# Designing a nanobody against a Selenomonas replication protein O domain

A surface that mixes hydrophobic and charged side chains poses two problems at once: a binder has to cover the nonpolar groups while leaving nearby charges with either water or a partner. The target here, a bacteriophage lambda Replication protein O N-terminal domain-containing protein from Selenomonas, has both kinds of chemistry, and the binder is a nanobody. All structures and binding effects below are predictions from evaluating modelled interfaces, and none is a measurement.

Target sequence: MGNISIPTLGEEMELSFRRELAVVVGLNEAIFLHRLDQLLATVLCIHEDGHKWVCKTVEDWQREEFPFWSESTIKRIIGSLIQKDFVIAIKAEGKSSFDHTKAYTIDYERLDKFYRSLAYRFIAPKPYIMN

Starting nanobody: QVQLAESGGGLVQPGGSLRLSCSASGGSNRIYDMGWYRQAPGKQRELVASILLIGGGKTNYADSVKGRFTISRDNVEKRVYLEMNNLKPEDTAVYYCNADDGLDDYWGQGTQVTVSS

Computed backbone of the complex, before any changes:
């Protein structure tokens, strides 16, 4: 990082994850979930009854968010999160059977249960926030 | 794997009615969405109606069937129904049940609906 012709680490989009979540769901899953959570705050394709969704194909996920994973890897990560009930994915409002766009959201009730379970065991996430 | 069992197709006269039924069984994942697609000879498969099996059961209909077709669900049996009223010759097609578990689509074998005088 000392070479002036080399970009700094701060010039590219950074991805994040929650450490304790990664222990339970896996590192890749935690990264995906964190990014989906960020996108749900800003990107919207369906907004009904207070629900927020992110609409993407697997190709969109790969090209736009995770170019370092293959599409098959992304599909496997999504499948893992669906199986663990952290992610919900439904068909986006499309009319063609060839339109593979899906709407993604997080089951925040499930996520809340996870963090409550963590706090019960030995580490309370809120007590660790010492301001 | 999810297995879909369809029923209710047949031959009817214009203006008639049919009721299609589809149930999903098997598979390890929750089914989030079920519905019906149709394919007429020489045409692409198109959405007819879909319904979510989560939440309040949001429906989606093709414009060509709105007001004539009604989709409904039975979440306990993982079953959906398509009530088709005021049928027209252009509704003639093979109707396919579809289920989506958030990862993959599953398709029934198809049932023929023929609207002819």
């Amino acid at each position: 990082m000392g070479n002036i012709s080399i970009p700094t680490l701060g010039e590219e989009m950074e991805l994040s994850f929650r450490r304790e979540l990664a222990v339970v769901v896996g590192l890749n899953e935690a990264i995906f979930l964190h990014r989906l959570d960020q996108l749900l705050a800003t990107v919207l394709c369906i907004h009904e009854d207070g629900h927020k969704w992110v609409c993407k194909t697997v190709e969109d996920w790969q090209r736009e968010e995770f170019p370092f994973w293959s599409e098959s890897t992304i599909k496997r990560i999504i499948g893992s999160l669906i199986q663990k009930d952290f992610v919900i994915a439904i068909k986006a409002e499309g009319k063609s059977s060839f339109d593979h766009t899906k709407a993604y959201t997080i089951d925040y009730e499930r996520l809340d249960k996870f963090y409550r379970s963590l706090a019960y065991r030995f580490i309370a996430p809120k007590p660790y926030i010492m301001n | 794997q999810v297995q879909l069992a369809e029923s209710g197709g047949g031959l009817v006269q214009p203006g008639g009615s049919l009721r299609l039924s589809c149930s999903a069984s098997g598979g390890s994942n929750r089914i989030y969405d079920m519905g019906w697609y149709r394919q007429a000879p020489g045409k692409q498969r198109e959405l007819v109606a879909s319904i979510l099996l989560i939440g309040g059961g949001k429906t989606n209909y093709a414009d060509s069937v709105k007001g004539r077709f009604t989709i409904s669900r039975d979440n306990v049996e993982k079953r959906v129904y398509l009530e088709m009223n005021n049928l027209k010759p252009e509704d003639t097609a093979v109707y396919y049940c579809n289920a989506d578990d958030g990862l993959d689509d599953y398709w029934g074998q198809g049932t023929q609906v023929t609207v002819s005088s």

Numbering runs sequentially along each chain, with no antibody scheme. Substitutions are always in the nanobody. Each candidate is built on and compared with the baseline, the best design so far, which changes only where stated.

## CDR1 and CDR2

The first candidate is S28T/L52M/I54V. The starting design has no reliable modelled position on the target, so the old residues have no assignable contacts. The set is predicted to be damaging. The placement stays uncertain, leaving no contacts to explain the decline.

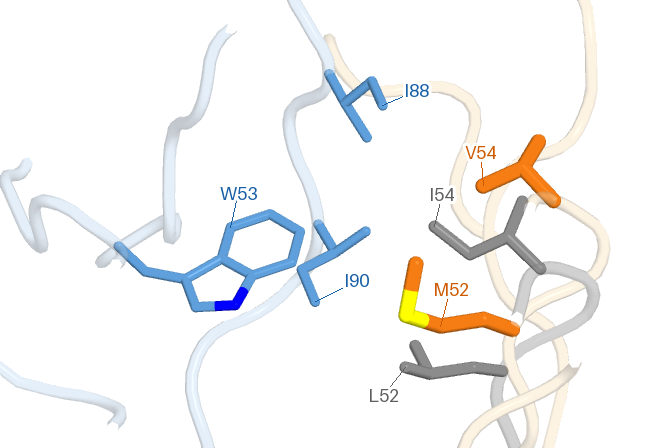
L52M/I54V near target W53, I88 and I90, with old side chains in gray, new ones in orange and target residues in blue. Dashes in these pictures mark polar contacts in a single prediction; some don't hold up in repeat predictions, and the text doesn't count them.

S28N/N29T/L52R begins from the same unplaced design. It is predicted to be highly advantageous and becomes the baseline. The nanobody now has a defined pose, in which R52 forms a salt bridge with target E48, lies against I90 and hydrogen-bonds to the K91 backbone. Arginine plausibly suits this spot because it combines an aliphatic stem with a charged tip. N28 and T29 make no consistent contact, but this candidate alone cannot divide the credit.

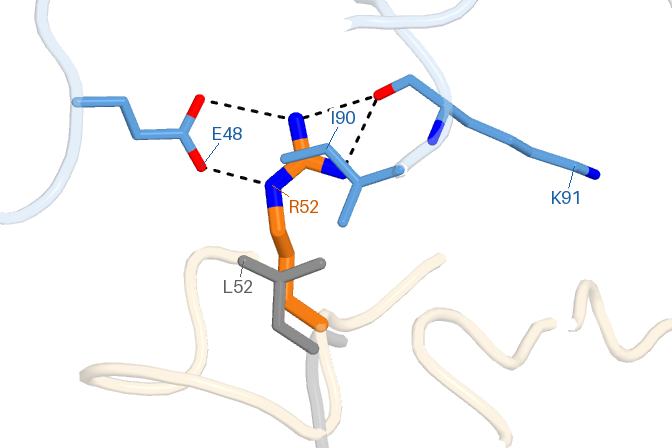
L52R with target E48, I90 and K91.

## CDR3 and the target lysines

N98K/D100K replaces two CDR3 residues: N98 hydrogen-bonds to target K91, while D100 rests against K91 and pairs with target K102. The prediction is severely damaging, and no dependable pose remains. Placing two lysines opposite two target lysines probably turns attraction into repulsion.

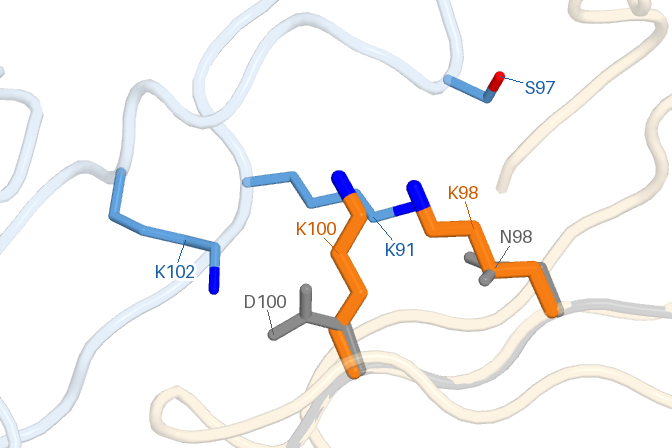
N98K/D100K laid onto the earlier design's pose, with target K91, S97 and K102.

## CDR2 beside target E48

R52L restores the original leucine in place of the arginine that touches target E48, I90 and K91. This is predicted to be damaging. Leucine still meets I90, but the salt bridge and backbone hydrogen bond disappear, as does a bond from nanobody D33 to the K91 backbone. The substitution isolates a contribution from arginine, probably through its polar tip. A pose survives, suggesting that N28 or T29 also helps.

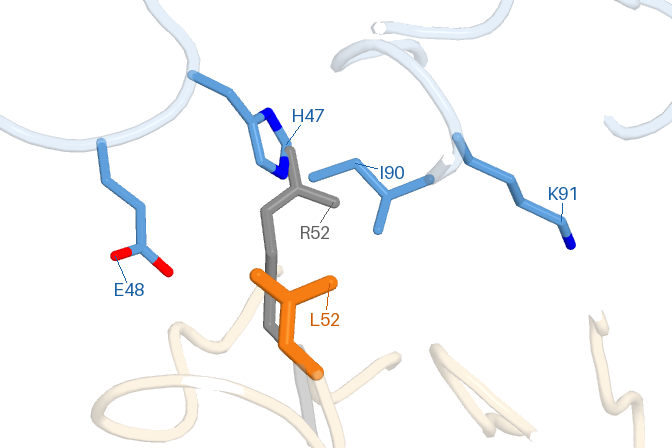
R52L with target H47, E48, I90 and K91.

R52Q/G55S changes the same arginine along with G55, which grazes target D49. A heavily damaging effect is predicted, and the model can no longer place the nanobody with confidence. Glutamine cannot form the E48 salt bridge, though the serine may share the blame.

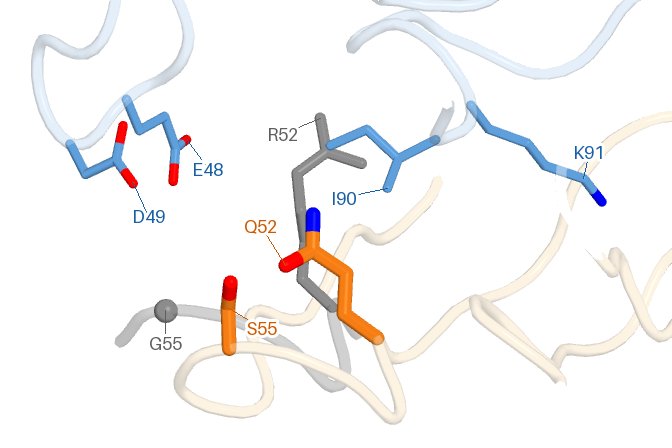
R52Q/G55S with target E48, D49, I90 and K91.

## CDR1 and CDR3 over the hydrophobic patch

Y32I alters a CDR1 tyrosine that lies across target I82, I88, A89 and I90. It is predicted to be very damaging, with no trustworthy pose. Hydrophobicity alone is evidently insufficient, and the branched side chain may fit this space poorly.

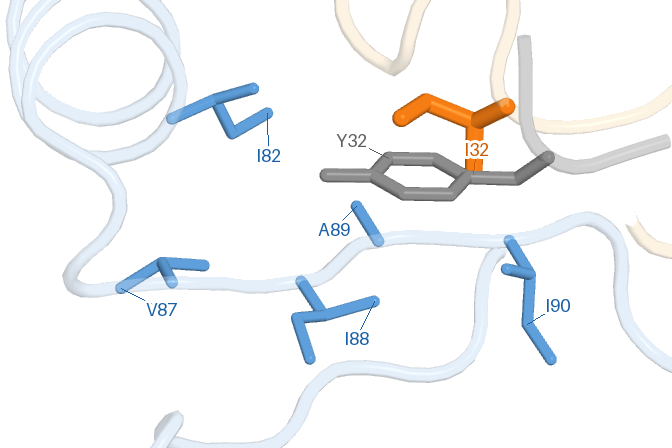
Y32I with target I82, V87, I88, A89 and I90.

Y32G removes that tyrosine's side chain entirely. The predicted effect is again strongly damaging, and the placement becomes uncertain. In this baseline, glycine may leave the patch uncovered or make the loop too flexible.

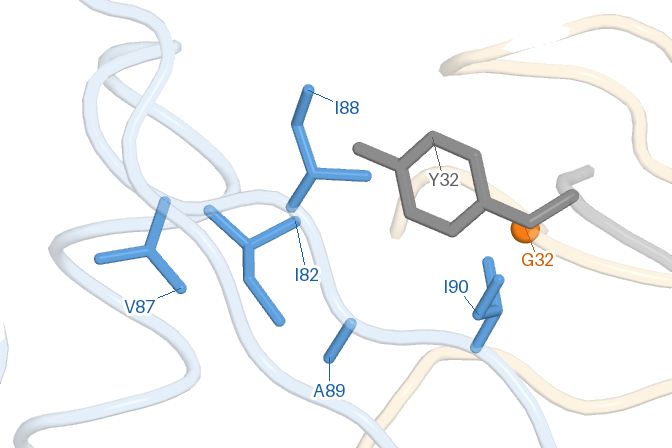
Y32G with target I82, V87, I88, A89 and I90.

G102Q adds a side chain in CDR3, where glycine only brushes target I82, A89 and K102. The substitution is predicted to be advantageous and joins the baseline. Q102 sits against I82 and A89 and hydrogen-bonds to the A89 backbone, while nanobody Y32 gives up its A89 contact. Glutamine probably works by covering nonpolar surface while satisfying a backbone group on the target strand.

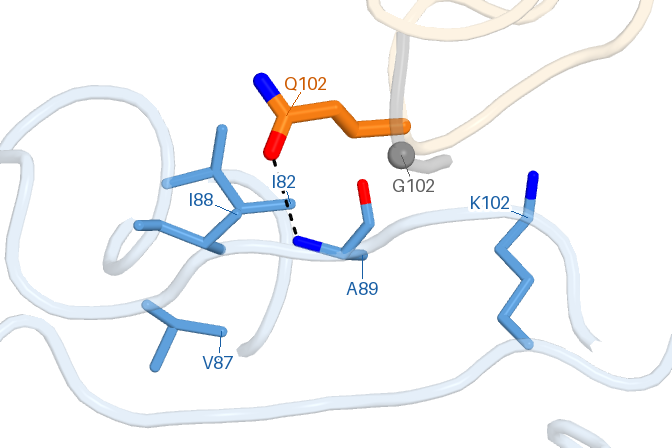
G102Q with target I82, V87, I88, A89 and K102.

## Contacts across the helix and strand

R52H/L103I/D104S affects both sides of the interface. Nanobody R52 pairs with target E48 and touches I90 and K91, L103 covers the helix at I78, G79 and I82, and D104 pairs with K75. The combination is predicted to be severely damaging and yields no credible pose. Two salt bridges are at risk and the helix contact changes shape, so no single cause can be assigned.

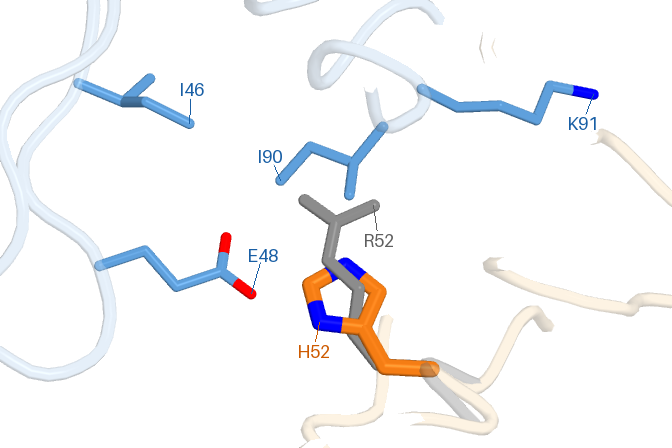
R52H laid onto the earlier design's pose, with target I46, E48, I90 and K91.

In Y32F/Q102V, the old tyrosine contacts target I88, and the glutamine engages I82 and A89. Modelling finds the pair highly damaging, with the pose unresolved. Valine cannot make glutamine's side-chain hydrogen bond, a plausible cause, although the loss of the tyrosine hydroxyl is not separately tested.

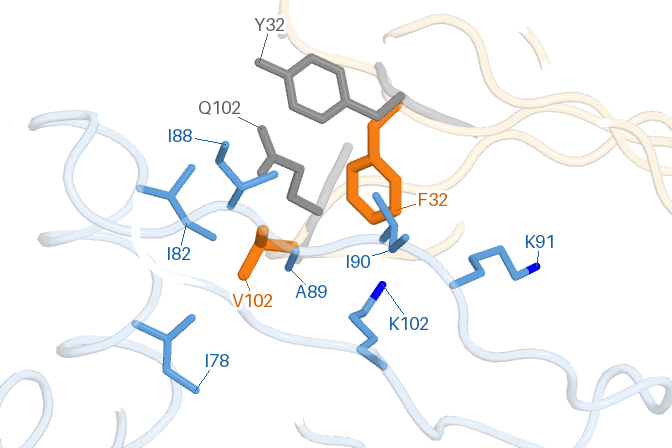
Y32F/Q102V laid onto the earlier design's pose, with target I78, I82, I88, A89, I90, K91 and K102.

## The CDR2 turn

G55L puts a bulky residue where glycine lightly touches target D49. It is predicted to be strongly damaging. L55 reaches target W53 and nanobody R52 gains a salt bridge to D49, but Y32 loses target I88 and D33 loses both its packing and its hydrogen bond with K91. The leucine appears to shift the nanobody, and the new contacts do not compensate.

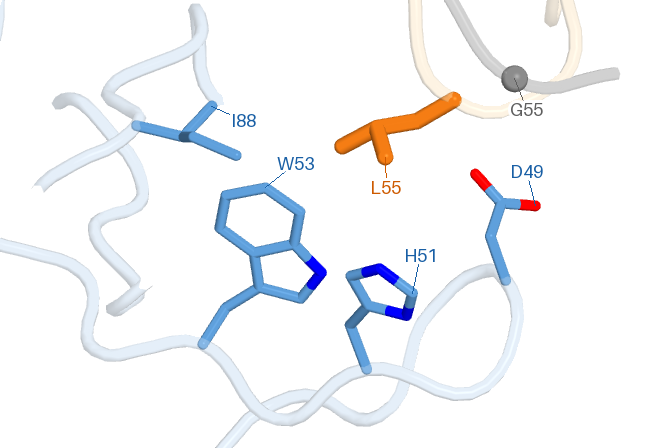
G55L with target D49, H51, W53 and I88.

## The helix and its neighbouring strand

N98D/L103P/D104S replaces the residues that hydrogen-bond to target K91, cover I78, G79 and I82, and pair with K75, respectively. The result is predicted to be very damaging, and no stable placement emerges. Proline may distort CDR3 and serine removes a charge, but these effects cannot be separated from that of N98D.

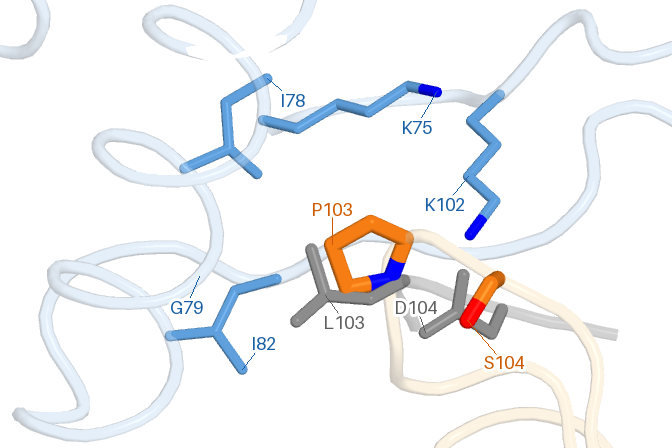
L103P/D104S with target K75, I78, G79, I82 and K102.

R30P changes a CDR1 arginine that hydrogen-bonds to the backbone of target I82 and Q83, leans on Q83 and forms a salt bridge with D85. The prediction is severely damaging, with the binding geometry left undefined. Proline offers neither the charge nor the hydrogen-bond donors, and it may also bend the loop.

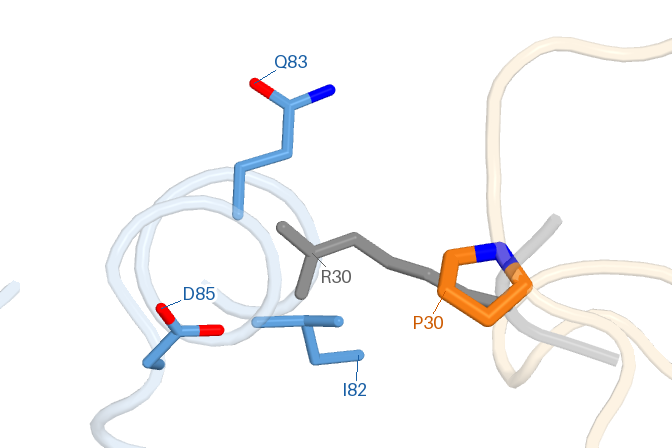
R30P with target I82, Q83 and D85.

Q102Y exchanges the glutamine at target I82 and A89 for an aromatic ring. This is predicted to be heavily damaging, and the model settles on no clear pose. The ring is probably too large and rigid to reproduce the bond to the A89 backbone.

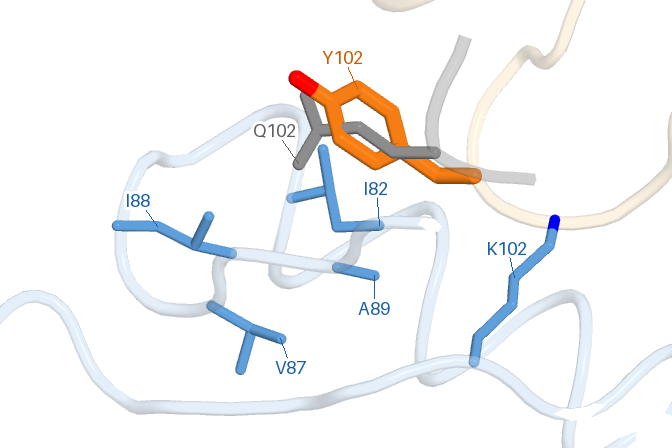
Q102Y with target I82, V87, I88, A89 and K102.

## The three loops along the strand

Y32A/G56S replaces the tyrosine resting on target I88 and a glycine that skims D49. The pair is predicted to be advantageous and is carried forward as the baseline. A32 only grazes A89 and I90, and S56 remains in light contact with D49. Nanobody T29 now packs against target I82 and Q83, while D33 loses its K91 contacts and R52 its bond to the K91 backbone.

A small repositioning may explain the gain, but neither substitution is isolated. The contrast with Y32I and Y32G could reflect the presence of Q102, which may make the ring dispensable, or an effect of S56 or of alanine itself.

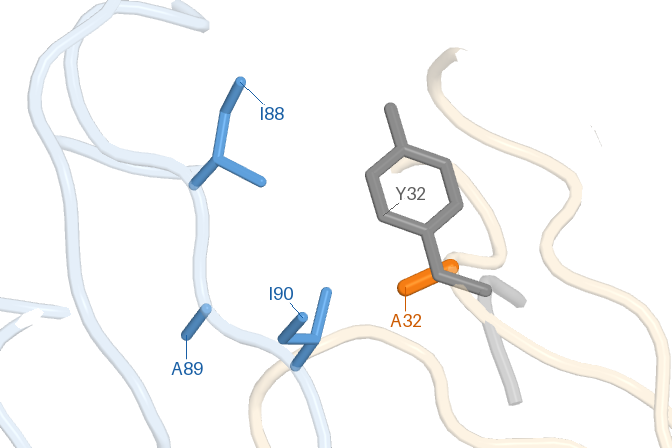
Y32A with target I88, A89 and I90.

N98Y/D100E/Q102F changes the CDR3 residues that contact target K91, K102, I82 and A89. It is predicted to be strongly damaging and has no convincing pose. Glutamate keeps the negative charge, but all three side chains grow and phenylalanine cannot hydrogen-bond to A89, so crowding and lost polar contacts are both plausible.

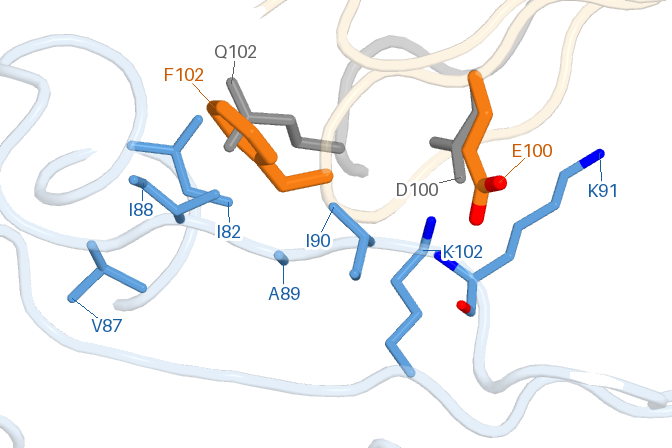
D100E/Q102F laid onto the earlier design's pose, with target I82, V87, I88, A89, I90, K91 and K102.

## What the target wants from a binder

The best design carries S28N/N29T/Y32A/L52R/G56S/G102Q. Its modelled interface is confident, and it is predicted to be highly advantageous relative to the start.

Final nanobody: QVQLAESGGGLVQPGGSLRLSCSASGGNTRIADMGWYRQAPGKQRELVASIRLIGSGKTNYADSVKGRFTISRDNVEKRVYLEMNNLKPEDTAVYYCNADDQLDDYWGQGTQVTVSS

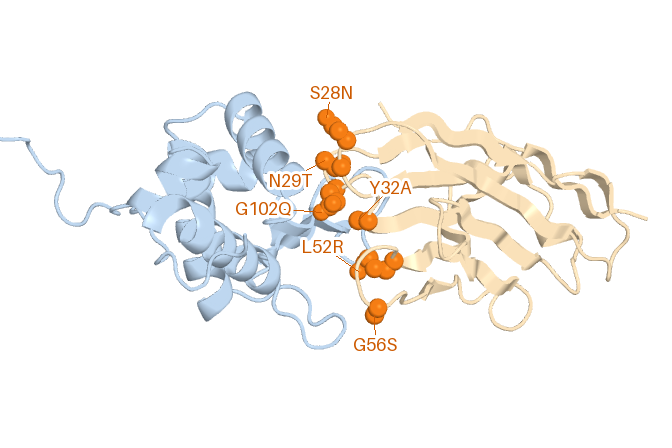
The final complex, with the target in pale blue, the nanobody in pale orange and side chains that differ from the start as orange spheres.

The predictions favor a compact packing centre surrounded by complementary charges. Nanobody L103 covers the target helix at I78, G79 and I82, T29 meets I82 and Q83, and Q102 combines packing with a hydrogen bond to the A89 backbone. On the acidic side of the target, the models favor arginine at nanobody positions 30 and 52, facing D85 and E48, with K58 also lying against E48. On the basic side, nanobody D100, D104 and D105 pair with target K102, K75 and K91, and N98 hydrogen-bonds to K91. Support for these CDR3 polar residues and for L103 comes only from modelled contacts and grouped substitutions.

The predictions argue against lysines facing the target's lysines, replacing R52, proline at position 30, bulk at position 55, and aromatic or purely hydrophobic residues at position 102. Position 32 appears to depend on context: alanine is favored in a design that also has Q102 and S56, whereas isoleucine and glycine are disfavored in one that has neither.